The target is a dirigent protein from leotiomyceta, or possibly one domain of it: MLRSATIALAALSAIASAANITTLKPSSLTPFLHMDLKVEDSTFVTTTNGILTGQANNQGGTFSGNITGTVLKLGTEYETFPTAGMQAQSTYDNVFSLNTTDGTAMLLTVAANIHYTPNADGTIQLRGFGRMTFGASTPQYEYLTYGDYVTEFEAIYPSGKVSVDVFELGSSGHY

The starting binder is a nanobody: DVQLQASGGGSVQAGGSLRLSCVASQNVSIFNIVGWYRQVPGSQRERVALIFVLLLDYAGSVEGRFTISRDNAKNSIYLQMNNLKPEDSAVYYCRAIRGGDYWGQGTQVTVSS

The two are predicted to dock like this:
Amino acid sequence: MLRSATIALAALSAIASAANITTLKPSSLTPFLHMDLKVEDSTFVTTTNGILTGQANNQGGTFSGNITGTVLKLGTEYETFPTAGMQAQSTYDNVFSLNTTDGTAMLLTVAANIHYTPNADGTIQLRGFGRMTFGASTPQYEYLTYGDYVTEFEAIYPSGKVSVDVFELGSSGHY
Amino acid sequence: DVQLQASGGGSVQAGGSLRLSCVASQNVSIFNIVGWYRQVPGSQRERVALIFVLLLDYAGSVEGRFTISRDNAKNSIYLQMNNLKPEDSAVYYCRAIRGGDYWGQGTQVTVSS
Repeated sequence: MLRSATIALAALSAIASAANITTLKPSSLTPFLHMDLKVEDSTFVTTTNGILTGQANNQGGTFSGNITGTVLKLGTEYETFPTAGMQAQSTYDNVFSLNTTDGTAMLLTVAANIHYTPNADGTIQLRGFGRMTFGASTPQYEYLTYGDYVTEFEAIYPSGKVSVDVFELGSSGHY
Repeated sequence: DVQLQASGGGSVQAGGSLRLSCVASQNVSIFNIVGWYRQVPGSQRERVALIFVLLLDYAGSVEGRFTISRDNAKNSIYLQMNNLKPEDSAVYYCRAIRGGDYWGQGTQVTVSS
């Protein structure tokens, strides 16, 4: 009887002191595609509500992985610095126009946060994390609309290039 | 085709202050990066301070002593340097980045002990 109570108490103490902040295990991240993008400098406007918005035209690029093709020079990206004062991050919004190697058009909608870290040489490390959503134009690619995709991307400003990785989320279940 | 004119250098005793100015030929608000760099003979230029959009960044050796600012109405970038040390002696260059990479001609700062 004392052994069973002691074991139960030790197990409860271990559970209470464990580093399990969540009941679910961390989601799996399955590599899905990689993008290499060309970018240009943003043009900034402060709106009357005090928000600073940067805009730049998409400069195209390539993607490869589970699907492969080109990123078109269509549309505008947005960066928003949503608070007054100094910020080491922005919000990022874009819709990429994609053309697969088989000639199929698709959209890729991006919503992300970008973190900025100054380097010693005066360049700026950008690292972004966000969500991506596919828009399929044909039934062949409709399955992409059911997936849950996240991105991590990085760049050195002012290189004019961004490296983008896209991952599909999956469940790893409970502890 | 951006020109930057740096000024405000000079000689000062340790503990003193100087304010550097850099006047641009175009509106400074268009640049994604504006900053100040310094160089001691025989060394590479090093970052002193920069503004990236809204982010201010300082070299560890000057943090708390130097303040970068810009005044869009005057097309100017400033570096307020307080509590100067002999180690701060260098040629100071302003820099601006948008598409191109533009440098001022430099201004000498000399701090005597």

The site combines strand residues of the target, including F44, L52, F81, Y116, P118, I124 and Y157, with loop residues such as D41, P82 and A88. The nanobody meets it with all three CDRs and with framework residues Y37 and R47. Numbering is sequential along each chain and follows no antibody scheme. All structures, and every gain, loss or neutral effect described, are computed rather than measured. Replacements always refer to the binder, and the starting design is the first lead.

## Round 1: L50I+F52G

The CDR2 pair L50I+F52G is predicted to bind far worse than the current lead. Binder L50 lies against target G122 and I124, and binder F52 against target Y116, I124 and Y157. The variant has no reliable docked structure. Losing a ring from this aromatic patch is a plausible cause, although the branching of I50 may also matter.

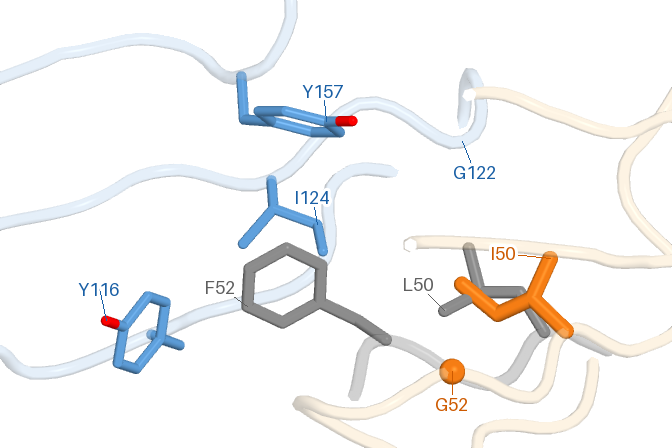
L50I+F52G near target Y116, G122, I124 and Y157, with old side chains gray, new ones orange and target residues blue. The close-ups each come from a single predicted structure, whose polar contacts are dashed; the text follows the consensus of the predictions, so the two can differ.

## Round 2: L54G+L56I

L54G+L56I, also in CDR2, scores below the current lead. Binder L54 rests on target L52, whereas glycine only grazes target M86 and Q87. Neither residue at position 56 makes a lasting contact, so the missing side chain at 54 is the likelier cost.

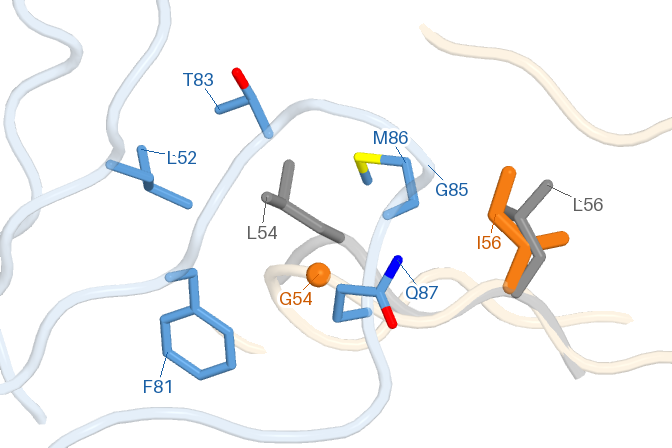
L54G+L56I with target L52, F81, M86 and Q87.

## Round 3: I33R+L50I

Combining I33R in CDR1 with L50I is predicted to impair binding severely. Binder I33 normally contacts target I124 and Y157, but the variant cannot be placed with confidence. A long, charged side chain may suit that nonpolar surface poorly, though L50I could equally be responsible.

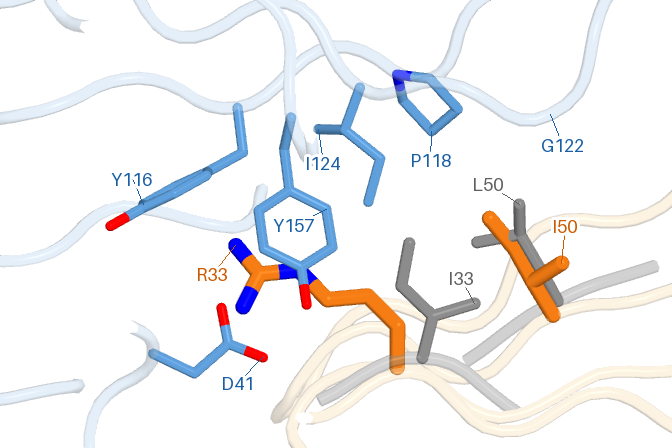
I33R+L50I with target G122, I124 and Y157.

## Round 4: L54R+I97R

L54R+I97R is predicted to be tolerated, scoring about level with the current lead. R54 keeps the contact with target L52 and adds hydrogen bonds to the backbone of target G50 and P82. In CDR3, R97 lies against target Y157 and P158, as isoleucine does. Losses elsewhere, including the hydrogen bond from binder N32 to target Y157, may offset the gains. Neither replacement is kept.

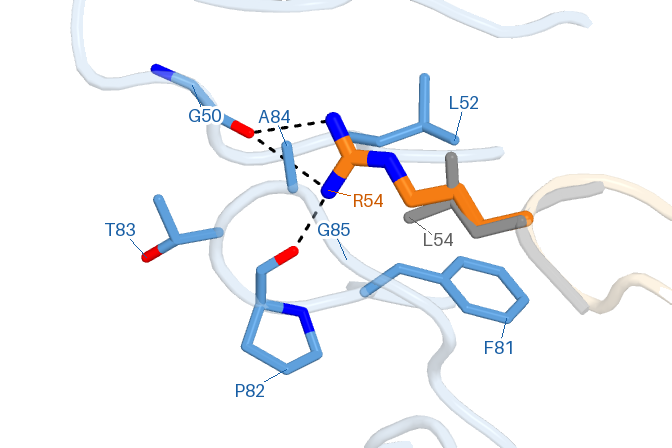
L54R with target G50, L52, F81 and P82.

## Round 5: I33E+L50I+R98V+G99Q

I33E+L50I+R98V+G99Q, spanning all three CDRs, is far inferior by the score. In the lead, binder R98 hydrogen-bonds to target S42 and T43, and the G99 backbone to target D41. The variant alters both residues and puts a charge beside target I124. With no dependable structure, these effects cannot be separated.

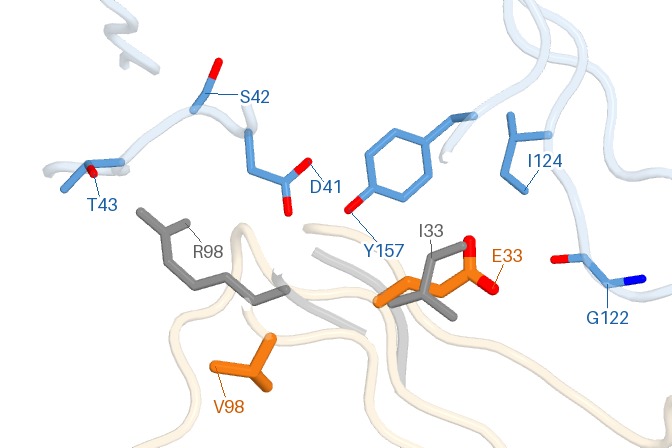
R98V and I33E, laid onto the earlier design's pose, with target D41, S42, T43, I124 and Y157.

## Round 6: L54R+D57W

L54R+D57W in CDR2 is predicted to bind far better and becomes the current lead. R54 again bonds to the backbone of target G50 and P82, and touches target L52 and F81. Where D57 reaches only target P118, tryptophan also covers A88 and Y116. Its broad ring plausibly buries more nonpolar surface, although neither replacement is tested alone.

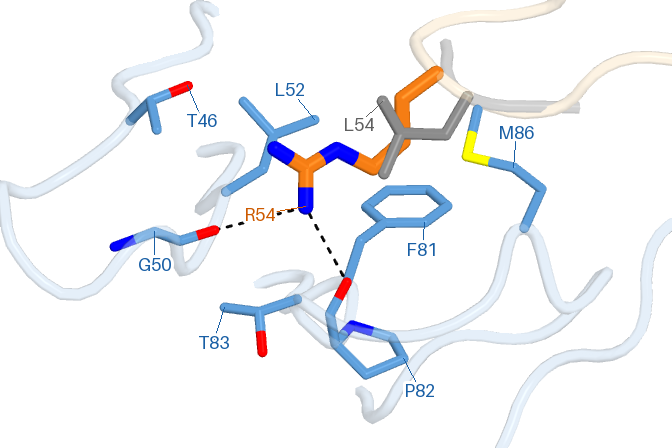
L54R with target G50, L52, F81 and P82.

## Round 7: L55S+I97L

L55S+I97L is predicted to be highly damaging. Binder L55 now sits among target F81, A88 and Y116, while serine merely brushes target Q87 and A88. L97 retains target P158 and adds Y157. The likelier problem is therefore a small polar residue leaving the hydrophobic space at 55 unfilled.

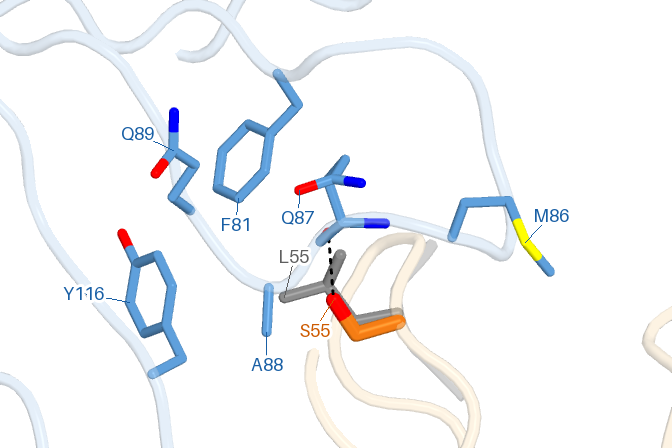
L55S with target F81, Q87, A88 and Y116.

## Round 8: I33V+F52S+R54S+I97T

I33V+F52S+R54S+I97T scores far below the current lead. Each replacement shrinks a contacting side chain, and no trustworthy binding mode emerges. Less coverage of target I124, Y157 and F81 is a reasonable explanation, but no single change can be blamed.

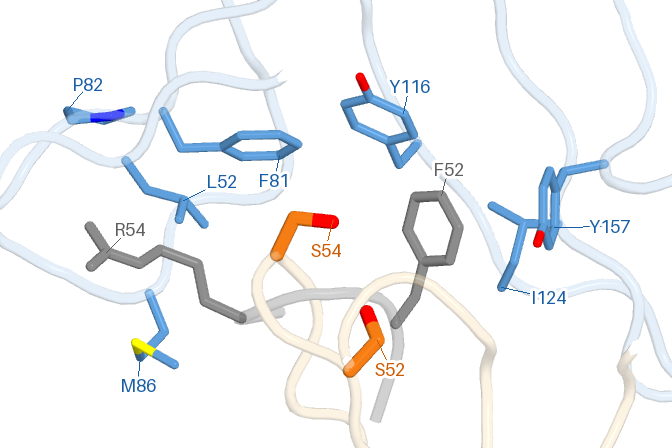
R54S and F52S, laid onto the earlier design's pose, with target L52, F81, P82, Y116, I124 and Y157.

## Round 9: F52L+V53R

The neighbouring CDR2 replacements F52L+V53R are predicted to bind much worse. Leucine keeps position 52 hydrophobic but lacks the flat ring that meets target Y116 and Y157. Arginine brings bulk and charge where V53 touches target F44 and F81. Either could explain why the docking becomes uncertain.

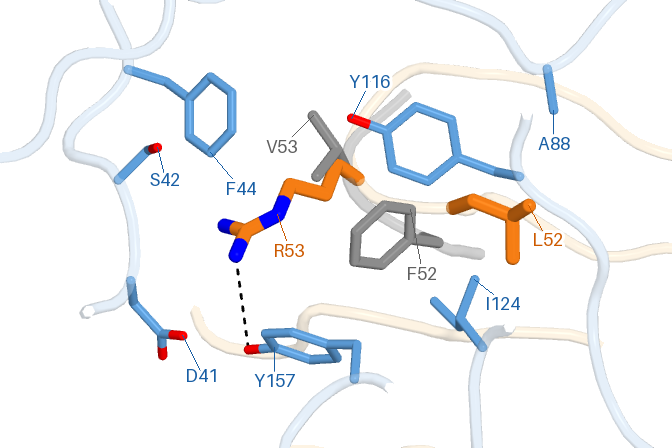
F52L+V53R with target F44, Y116, I124 and Y157.

## Round 10: I33N+F52V+L55I+W57K

I33N+F52V+L55I+W57K is predicted to impair binding greatly. It removes both binder rings that contact target Y116 and makes position 33 polar. Again no orientation is convincing, so little can be learned about the conservative L55I.

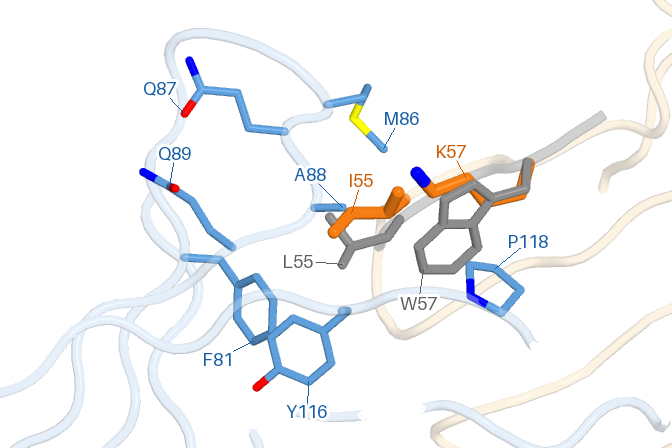
W57K and L55I with target F81, A88, Y116 and P118.

## Round 11: L55I+L56I

L55I+L56I is superior by the score and becomes the current lead. I55 keeps leucine's partners, target F81, A88 and Y116. I56 touches target M86 more lightly than L56 does, and binder W57 gains target T117. Branching nearer the backbone may adjust the CDR2 loop, but these small contact changes do not clearly explain the gain.

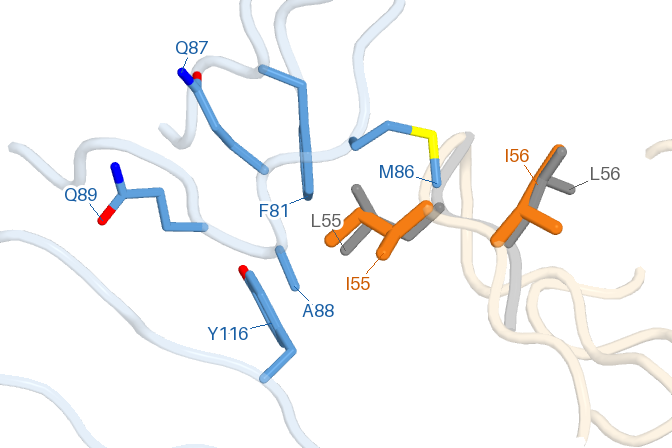
L55I+L56I with target F81, M86, A88 and Y116.

## Round 12: I33L+V53R+W57D+R98F

I33L+V53R+W57D+R98F is predicted to bind worse. D57 keeps only target P118, giving up A88, Y116, T117 and I124. L33 loses target I124, and F98 stays against target D41 without arginine's salt bridge. R53 retains target F44 and F81 while adding a salt bridge to target E79 and a hydrogen bond to Y116. Arginine can thus be accommodated at 53, which points toward F52L as the problem in round 9. Here the lost tryptophan is a likely cost.

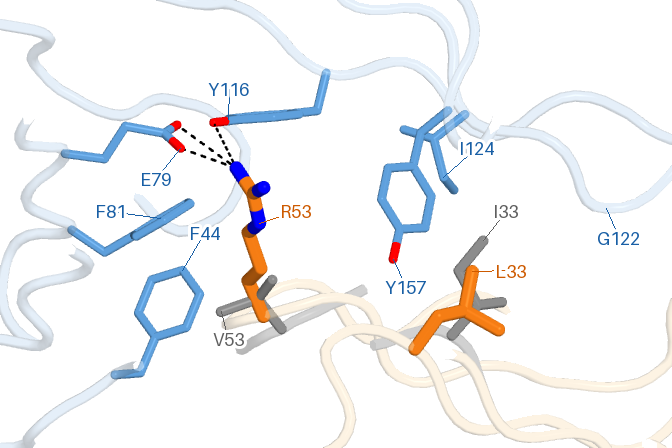
V53R and I33L with target F44, E79, F81, Y116, I124 and Y157.

## Round 13: I33V+I55V+I56P+R98S

I33V+I55V+I56P+R98S falls far below the current lead by the score. V55 reaches target A88 but neither F81 nor Y116, V33 loses target I124, and S98 gives up the salt bridge to target D41. P56 has no persistent contact and may distort the loop. As in round 7, a smaller residue at 55 accompanies lost aromatic contacts.

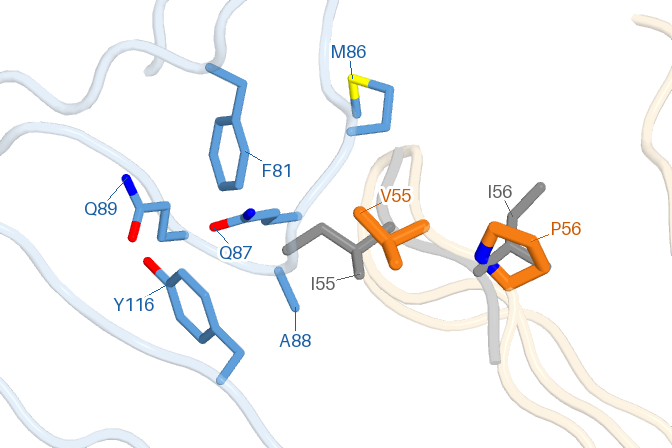
I55V and I56P with target F81, M86, A88 and Y116.

## Round 14: I33L+R54N+R98F+G100S

I33L+R54N+R98F+G100S is predicted to be advantageous and becomes the current lead. N54 keeps target L52, F81 and the backbone bond to P82, losing the bond to G50, so a shorter donor appears sufficient. F98 contacts target D41 without a salt bridge, L33 only skims target I124 and Y157, and S100 in CDR3 makes no lasting contact. Binder N32 moves from target Y157 to D41 and the S42 backbone, and framework Y37 gains target G122. These shifts may contribute, but the source of the gain is unresolved.

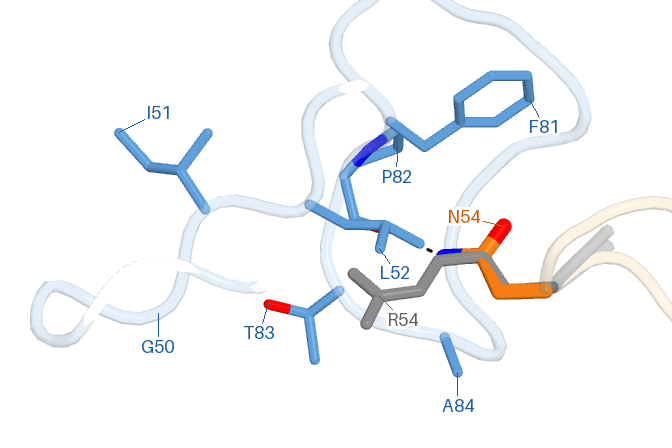
R54N with target G50, L52, F81 and P82.

## Round 15: L33T+L50R

L33T+L50R is predicted to be severely damaging, and the complex is no longer modelled reliably. Both leucines touch the target only lightly, L33 at I124 and Y157 and L50 at G122, so direct contacts hardly explain the loss. They may instead support the binder's own loops.

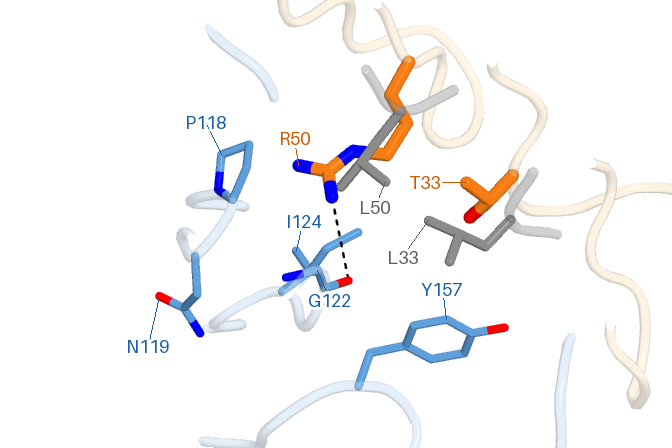
L33T+L50R with target G122, I124 and Y157.

## Round 16: W57D+I97V

W57D+I97V scores below the current lead. V97 preserves the contacts with target Y157 and P158, while D57 retains target P118 but loses A88, Y116 and I124. Together with rounds 6 and 12, this suggests that tryptophan's coverage matters.

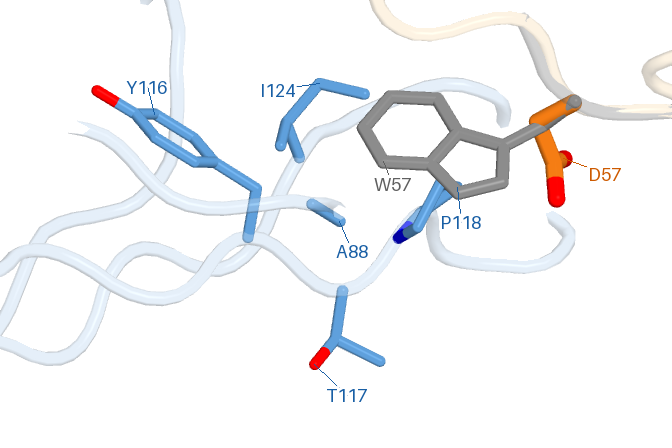
W57D with target A88, Y116, P118 and I124.

## The resulting design

The best design overall comes from round 14 and carries I33L+L54N+L55I+L56I+D57W+R98F+G100S relative to the start. It is predicted to bind far better than the starting nanobody, with a confidently modelled interface.

Its sequence is: DVQLQASGGGSVQAGGSLRLSCVASQNVSIFNLVGWYRQVPGSQRERVALIFVNIIWYAGSVEGRFTISRDNAKNSIYLQMNNLKPEDSAVYYCRAIFGSDYWGQGTQVTVSS

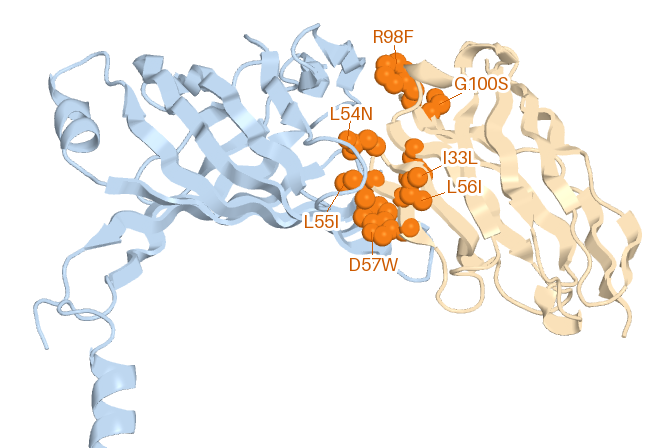
The final complex, with the target pale blue, the binder pale orange and side chains that differ from the start as orange spheres.

The predictions favor a largely hydrophobic CDR2, although every replacement was assessed alongside others. Binder F52 spans target F81, Y116, I124 and Y157, and W57 covers target A88, Y116, P118 and I124. Position 55 suits isoleucine or leucine, large enough to reach target F81 and Y116. V53 meets target F44, L52 and F81, and position 54 suits asparagine or arginine, which touch target L52 and bond to the P82 backbone.

Around this core, binder N32, Y37 and R47 bond to the target backbone, the G99 backbone bonds to target D41, and I97 covers target Y157 and P158. Position 98 accepts phenylalanine as well as arginine, so a salt bridge to target D41 appears dispensable.

The predictions argue against shrinking position 55, putting glycine at 54, or placing polar residues at 33 or charged ones at 57. They also favor leaving binder L50 and F52 alone, since every variant that changes either loses its reliable docking.